The target was a YdcF-like superfamily protein from Marinomonas.

Target sequence: MADRLISTVEKDMYPFDIQQTVDIVIVLGSGHKDLNNTPAVMELGSSALFRLEEGLRILNANPNAKLFVSGYSGGMTESHADVMRKAAIELGTKPNRIKAFPLAKDTQEEAKSMAPYLKGKRVALVTEASHLKRATIFFKQAGIDTMPAPAMYLGSEKSDWQINANASYKSERAFYEWLGRAWQWMKG

Starting minibinder sequence: MDDVVRYIKLEAGNLTLLIITIFEPERKLYAPLLVLYINDEKGRVEYVSGPGYSKEEMERIIEELIESFKKYAKEEGLTAEIVEEHEKEPKESS

Co-folded model of the target and the binder:
């Protein structure tokens, strides 16, 4: 019963195809702790980190796209949007590619505040798969069609390192291959 | 809930390597997230994530990653430095 119910909710939640052209990637907020002289990426909850990782995957495939991050303070000293922005910068994103929406308290407010910037744009909407259907409805109610981009937790359940297509590759070899490609990328 | 428990930033020339470690309390495993980017006007970035490891395995892997980055930088005529390092205890309570 529960498995069929979960499958029904998530049947349209496949990984985002980065061959799709995107103008704006939206990463919806979840939660964070106040910064205590530590990097912002260390103060995100794992859901927020994996949402940001998926957003950056899409953003890096679309060199002209912008990243939108959102979320209010929720009783913390900094807004979630500002923590997400700092984390994106820590992860290598240029600041001029990021717009933060720090006042929205929920997904409906997020959609309303972003809508003026989204008209006529191709928009990827990143959030947890379980929230994505509801979030899409809020954006549609604000007049914006979005492309669903479910953030899926892939941590310890991965069978190999991302840089090889086959499961079960050795991690040490994968790192060496990754560094070699990155060096060629830097030269080119 | 999962937590980023380690953050190591290495630089060589304009190349930056981040070694980020995520602790997953349900499985008691440590998963790496690696980020490599170039600090130039265009800004290019790649990332790699790996499977979960025990604490001891992850510590060994981190040391090997650092050693490999330093060796690769030296072969290219660059000096690699650890420029930032943070670690915290995993959160295990709900």
């Amino acid at each position: 019963m529960a498995d069929r119910l979960i499958s029904t909710v998530e049947k349209d939640m496949y990984p985002f195809d980065i061959q799709q052209t995107v103008d704006i990637v939206i990463v919806l907020g979840s939660g964070h702790k106040d910064l205590n002289n530590t990097p912002a990426v260390m103060e995100l909850g794992s859901s927020a980190l994996f949402r940001l990782e998926e957003g950056l995957r899409i953003l890096n495939a679309n060199p002209n796209a912008k990243l939108f991050v959102s979320g209010y303070s929720g009783g913390m000293t900094e807004s979630h949007a500002d923590v997400m922005r700092k984390a994106a910068i820590e992860l290598g994103t240029k600041p001029n590619r990021i717009k933060a929406f720090p006042l929205a308290k929920d997904t409906q407010e997020e959609a309303k505040s972003m809508a003026p910037y989204l008209k006529g744009k191709r928009v990827a909407l990143v959030t947890e798969a379980s929230h994505l259907k509801r979030a899409t409805i809020f954006f549609k109610q604000a007049g914006i069609d979005t492309m669903p981009a479910p953030a899926m937790y892939l941590g310890s359940e991965k069978s190999d390192w991302q840089i090889n297509a086959n499961a079960s590759y050795k991690s040490e070899r994968a790192f060496y291959e990754w560094l070699g490609r990155a060096w060629q990328w830097m030269k080119g | 809930m999962d937590d980023v428990v380690r953050y190591i930033k290495l630089e060589a020339g304009n190349l930056t390597l981040l070694i980020i470690t995520i602790f997953e309390p349900e499985r008691k495993l440590y998963a790496p997230l690696l980020v490599l980017y170039i600090n130039d006007e265009k800004g290019r970035v790649e990332y790699v994530s790996g499977p979960g490891y025990s604490k001891e395995e992850m510590e060994r892997i981190i040391e090997e990653l650092i050693e490999s980055f330093k060796k690769y930088a030296k072969e290219e005529g660059l000096t690699a430095e650890i420029v930032e390092e943070h670690e915290k205890e995993p959160k295990e309570s709900s």

All structures and binding outcomes described here were computed, not measured.

## Round 1: I38A

The binder's Ile38, on strand 3, lay against the target's Trp185 and Met186. With I38A, the design was predicted to bind more tightly and became the incumbent, the best design so far. Ala38 only grazed Met186, but the binder's Leu17 and Leu36 gained contacts with target Leu179 and Trp183, respectively. Removing bulk probably let the sheet settle against this helix.

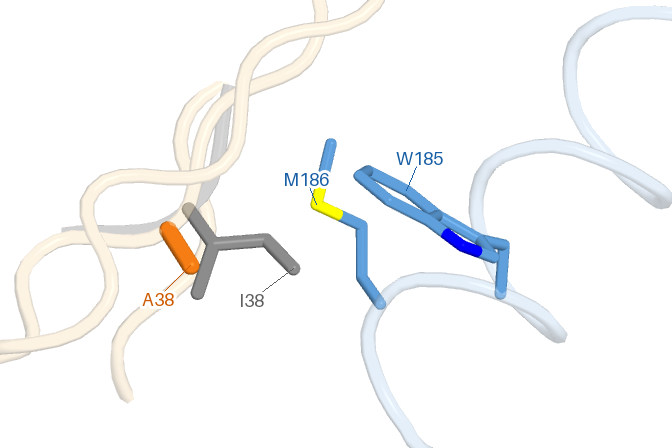
I38A beside target Trp185 and Met186, with the old side chain gray, the new one orange and target residues blue. Each close-up shows one of several predicted models, with close polar atoms joined by dashes; the text counts only contacts that most of the models share.

## Round 2: V4I

V4I enlarged a strand 1 valine that touched target Met42. The prediction hardly moved, and valine stayed. Isoleucine also reached the target's Val41 and Leu49, but binder Tyr7 lost Val41, suggesting that packing was merely redistributed.

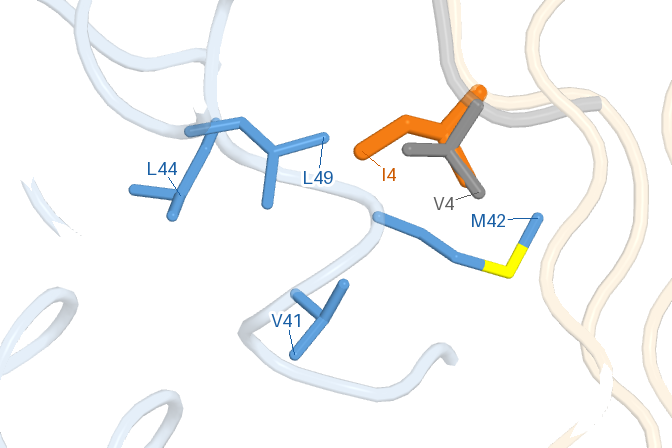
V4I with target Val41, Met42, Leu44 and Leu49.

## Round 3: S49R

On strand 4, S49R replaced a serine that brushed target Gln162 and Phe175. The variant came out ahead in the prediction and was carried forward. Arginine rested on the target's Phe50 and formed a salt bridge with its Glu53. The likely advantage was a positive charge on a side chain long enough to reach the acid.

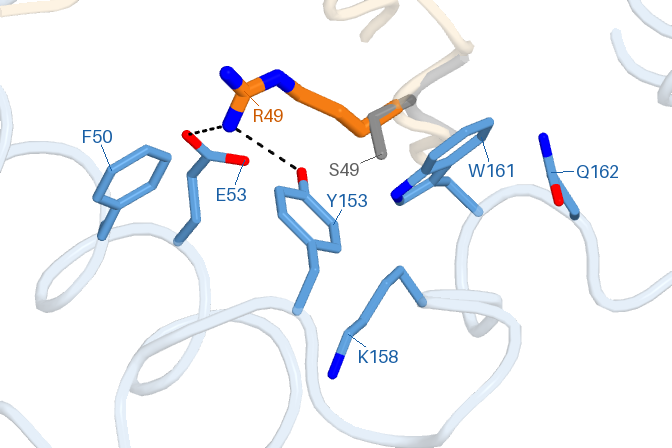
S49R amid target residues including Phe50, Glu53 and Gln162.

## Round 4: L17F

The binder's Leu17, on strand 2, contacted target Leu179. L17F left predicted binding about the same, so the incumbent stood. The ring met the same partner, which apparently accepted either hydrophobic side chain.

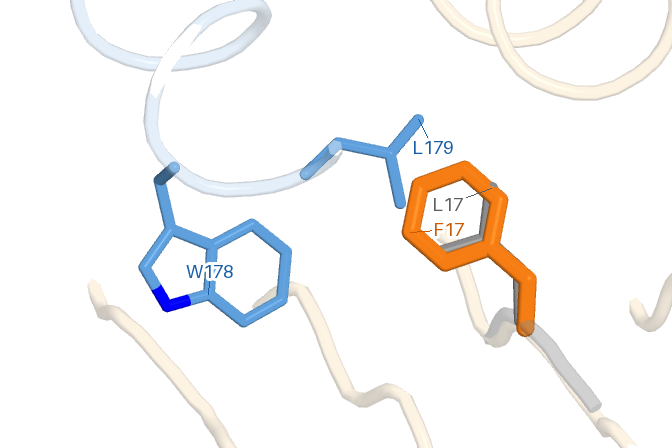
L17F near target Trp178 and Leu179.

## Round 5: Y47T, R49L and F69S

Y47T replaced a tyrosine that lay against target Leu56 and Arg57 and hydrogen-bonded to the backbone of that helix. R49L removed the partner of target Glu53, and F69S took a helix 1 ring away from target Leu179 and Trp183. The combination was predicted to bind more weakly and was dropped.

Threonine made only faint contact, leucine kept target Phe50 without the salt bridge, and serine retained only Trp183. Any of these losses could have contributed.

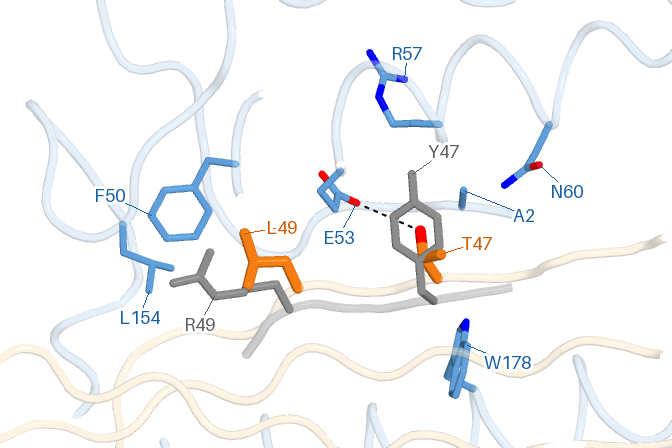
R49L and Y47T with target residues including Phe50, Glu53, Arg57 and Leu154.

## Round 6: R49L, Y72I and K88N

R49L, at the salt bridge, was now combined with Y72I and K88N. Binder Tyr72 had covered target Leu179, Gly180 and Trp183, while binder Lys88 touched target Met42 and hydrogen-bonded to its backbone. This variant came out behind in the prediction, leaving the incumbent in place.

The binder shifted on the target, and the salt bridge, the Gly180 contact and the bond to Met42 disappeared. The cost could not be assigned to one mutation.

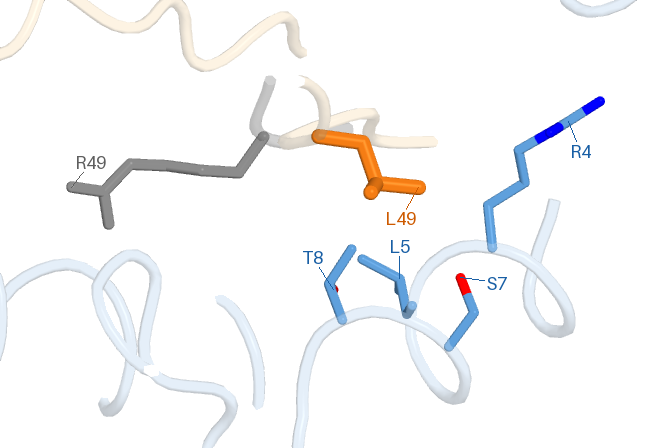
R49L, with the old binder overlaid on the new pose, near target Arg4, Leu5, Ser7 and Thr8.

## Round 7: L15Q, I20V and A38W

L15Q altered a leucine nestled against target Trp183, Met186 and Lys187. I20V and A38W changed residues with only light contacts, to target Val41 and Leu91 and to Met186, respectively. Predicted binding was far weaker, and the set was discarded.

Glutamine kept only Trp183, valine met Val41 and tryptophan pressed on Met186. The binder moved, losing contacts with target Phe175 and Leu179. Crowding at position 38 would fit round 1, although a polar residue at 15 may also have hurt.

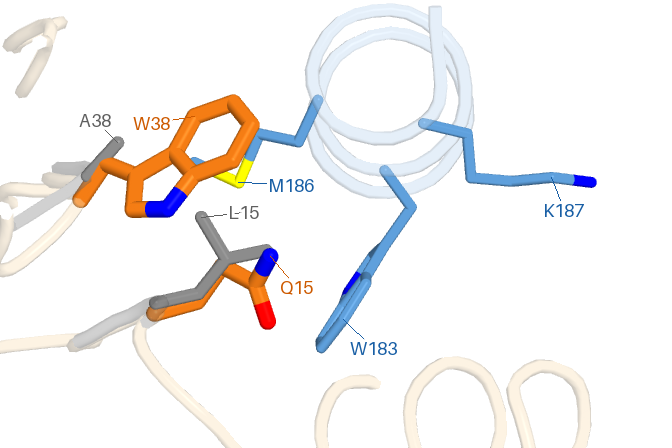
L15Q and A38W beside target Trp183, Met186 and Lys187.

## Round 8: S68V

Ser68, on the binder's helix 1, skimmed target Tyr176 and Leu179. S68V came out level in the prediction and was not kept. Valine made firmer contact with Leu179, perhaps adding little because other binder residues already covered it.

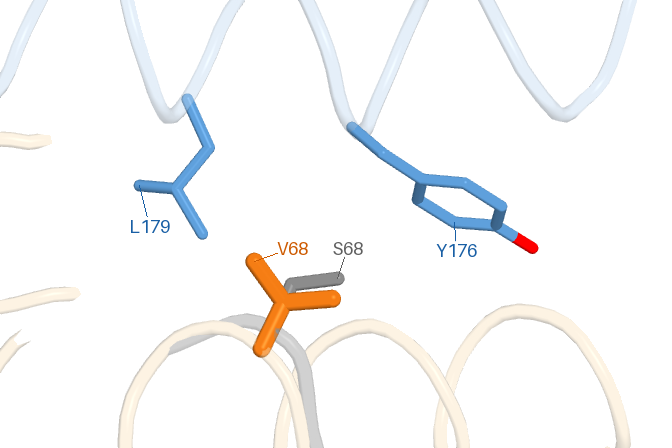
S68V with target Tyr176 and Leu179.

## Round 9: L17F, V48G and K88L

L17F returned opposite target Leu179, joined by V48G and K88L. Binder Val48 had rested on target Phe175 and Trp178, and binder Lys88 on target Met42, close to the target's Lys33. The trio was predicted to bind more tightly and became the incumbent.

Phenylalanine and leucine kept Leu179 and Met42, while glycine made only marginal contacts. Its neighbor Tyr47 traded backbone hydrogen bonds with target Glu53 and Arg57 for one with Leu91. Glycine may have let strand 4 reseat, and leucine may have relieved repulsion between the lysines. L17F alone had been neutral, but neither of the others was isolated.

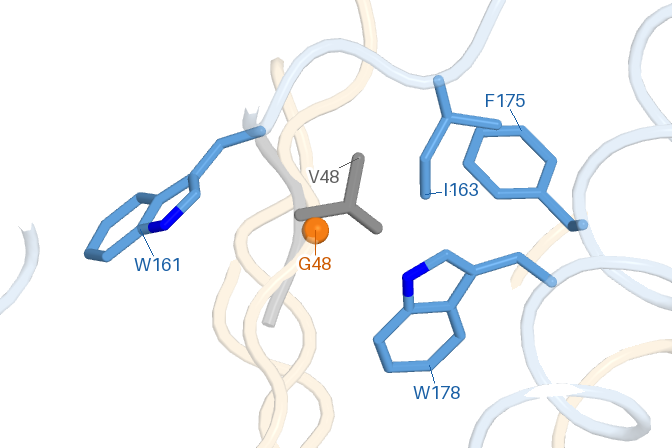
V48G among target Trp161, Ile163, Phe175 and Trp178.

## Round 10: V5L

V5L lengthened a strand 1 residue at the fringe of target Met42. Predicted binding was essentially unchanged, and valine remained. Leucine's contact was just as slight, suggesting a peripheral position.

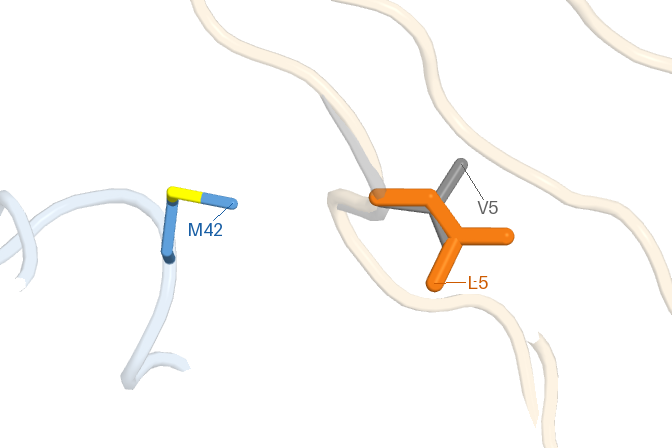
V5L near target Met42.

## Round 11: L15Y, Y37Q and G48N

Binder Leu15 touched target Trp183 and Met186, binder Tyr37 lay over target Leu91 and Gly92, and binder Gly48 scarcely reached the surface around target Trp178. With L15Y, Y37Q and G48N, the design came out far behind in the prediction and was set aside.

The new tyrosine kept leucine's partners and asparagine reached target Phe175 and Trp178, but glutamine gave up the ring's packing. That loss plausibly contributed, as might filling the space at position 48.

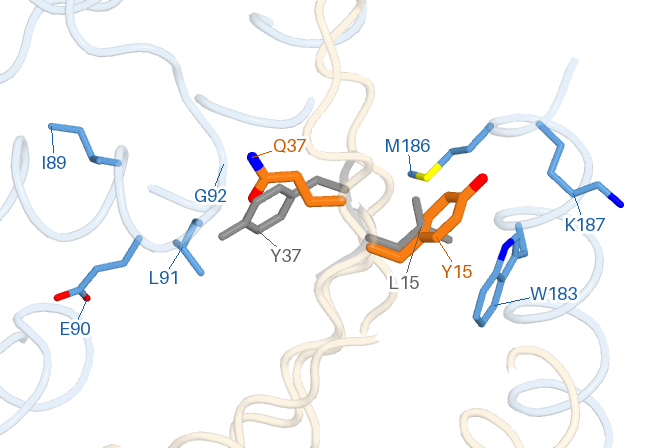
Y37Q and L15Y with target residues including Leu91, Gly92, Trp183 and Met186.

## Round 12: Y37Q

Y37Q alone removed the ring from target Leu91 and Gly92. The variant was predicted to bind more weakly, so tyrosine stayed. Glutamine only brushed these residues, probably because a flexible amide could not replace a broad aromatic face. The drop was smaller than in round 11, implicating L15Y, G48N or both in that result.

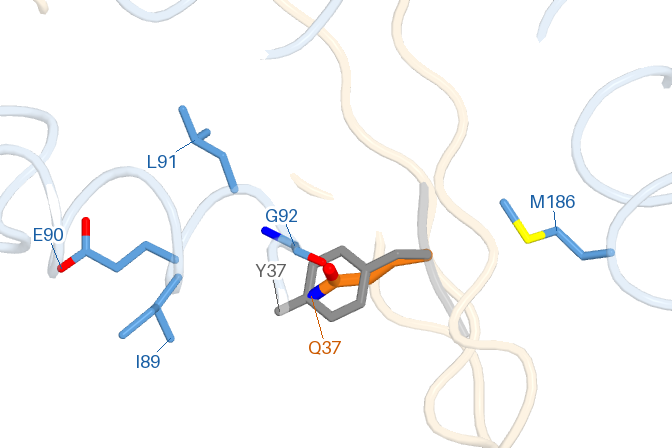
Y37Q beside target Ile89, Glu90, Leu91, Gly92 and Met186.

## Round 13: E57A

E57A trimmed a helix 1 glutamate that had no persistent target partner. It made no appreciable difference to the prediction and was not adopted. Alanine likewise stayed clear of the target, consistent with a site outside the interface.

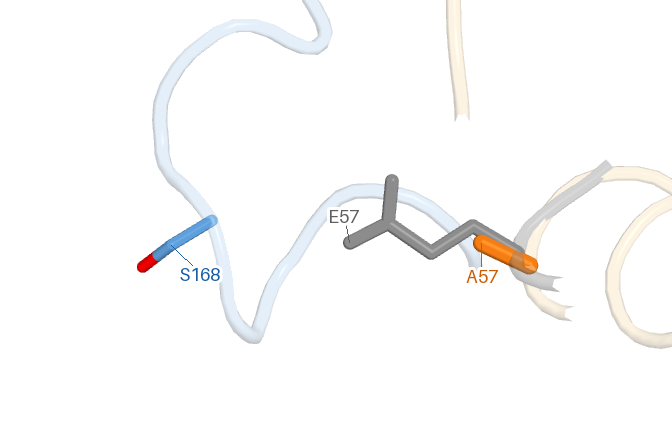
E57A with target Ser168.

## Round 14: G48I, I61V and S68F

G48I added a side chain near target Trp178, while I61V and S68F changed residues touching target Phe175 and Tyr176, respectively. The prediction put this variant behind the incumbent, which was retained.

Both helix positions kept their partners. The new isoleucine met Phe175 and Trp178, but binder Tyr47 lost target Asn60 and Trp161. This again suggested that strand 4 fitted best with glycine, though the other mutations could share the blame.

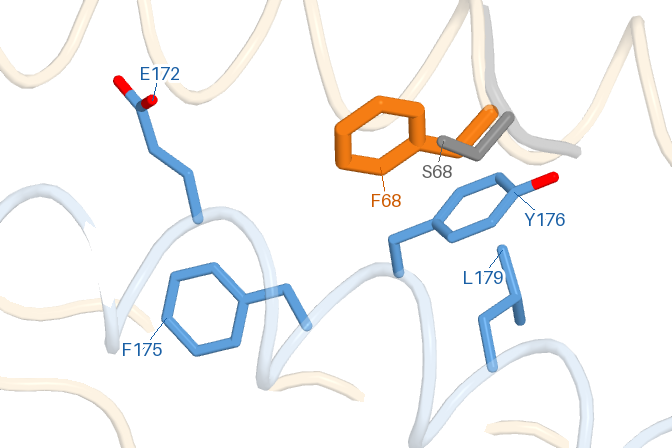
S68F among target Glu172, Phe175, Tyr176 and Leu179.

## Round 15: R49K

Binder Arg49 paired with target Glu53, and its backbone hydrogen-bonded to target Trp161, Gln162 and Ile163. R49K was predicted to bind about equally well, and arginine stayed. Lysine preserved the salt bridge and the bonds to Trp161 and Ile163, so either long cation seemed adequate.

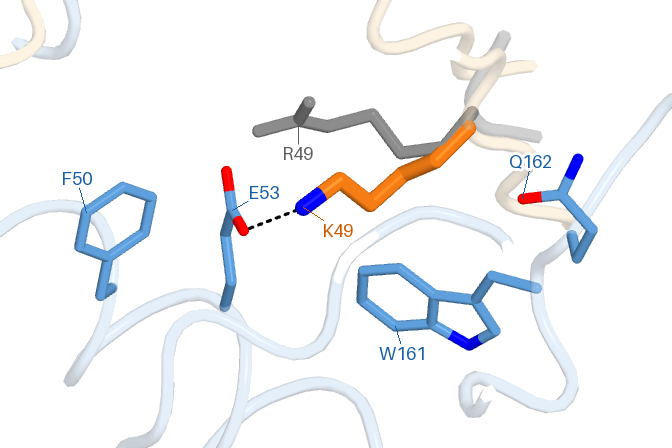
R49K with target Phe50, Glu53, Trp161 and Gln162.

## Round 16: Y47H, I61K and Y72F

Y47H changed a ring lying on target Leu56, Asn60 and Trp161, I61K a contact with target Phe175, and Y72F a tyrosine hydrogen-bonded to the backbone of target Tyr176. Together they came out even in the prediction and were not carried forward.

Histidine kept Leu56 and hydrogen-bonded to target Glu53, which lost its salt bridge to binder Arg49. Lysine left Phe175, and phenylalanine preserved the ring packing without the hydrogen bond. The histidine bond may have offset some losses, but the contacts did not fully explain the tie.

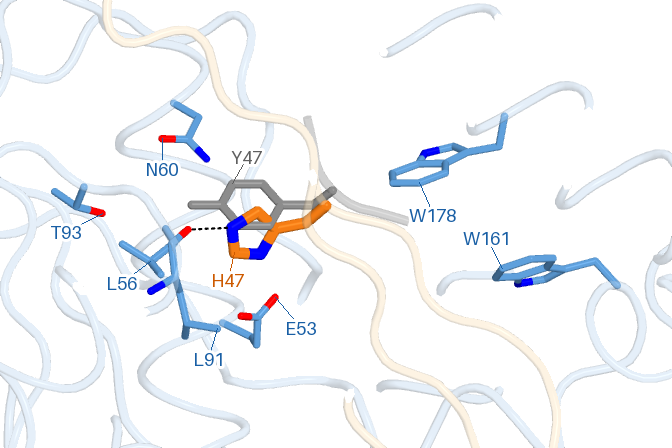
Y47H amid target residues including Glu53, Leu56, Asn60 and Trp161.

## What the predictions favored

The best design came from round 9. It carried L17F, I38A, V48G, S49R and K88L and was predicted to bind far more tightly than the start, through a confidently modelled interface.

Final sequence: MDDVVRYIKLEAGNLTFLIITIFEPERKLYAPLLVLYANDEKGRVEYGRGPGYSKEEMERIIEELIESFKKYAKEEGLTAEIVEEHELEPKESS

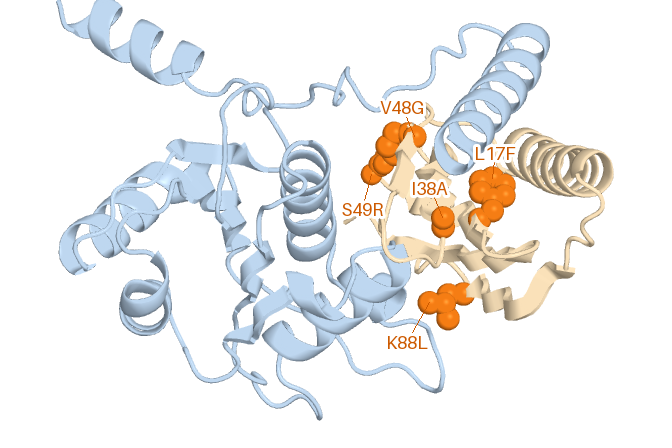
The final complex, with the target pale blue, the binder pale orange and side chains that differ from the start as orange spheres.

The predictions favored broad hydrophobic cover of the target helix from Phe175 to Met186, supplied by binder positions 15, 17, 34, 36, 65, 69 and 72. Binder Val4, Tyr7, His86 and Leu88 surrounded target Met42, while Tyr37 provided an aromatic face for target Leu91 and Gly92. Opposite target Glu53, either arginine or lysine suited position 49.

Small residues also had a place: alanine at binder position 38 and, less certainly, glycine at 48. The clearest change to avoid was exchanging the ring at 37 for glutamine. Bulk at 38 or 48, leucine at 49 and replacement of Leu15 also accompanied weaker predicted binding, although those setbacks all involved several mutations at once.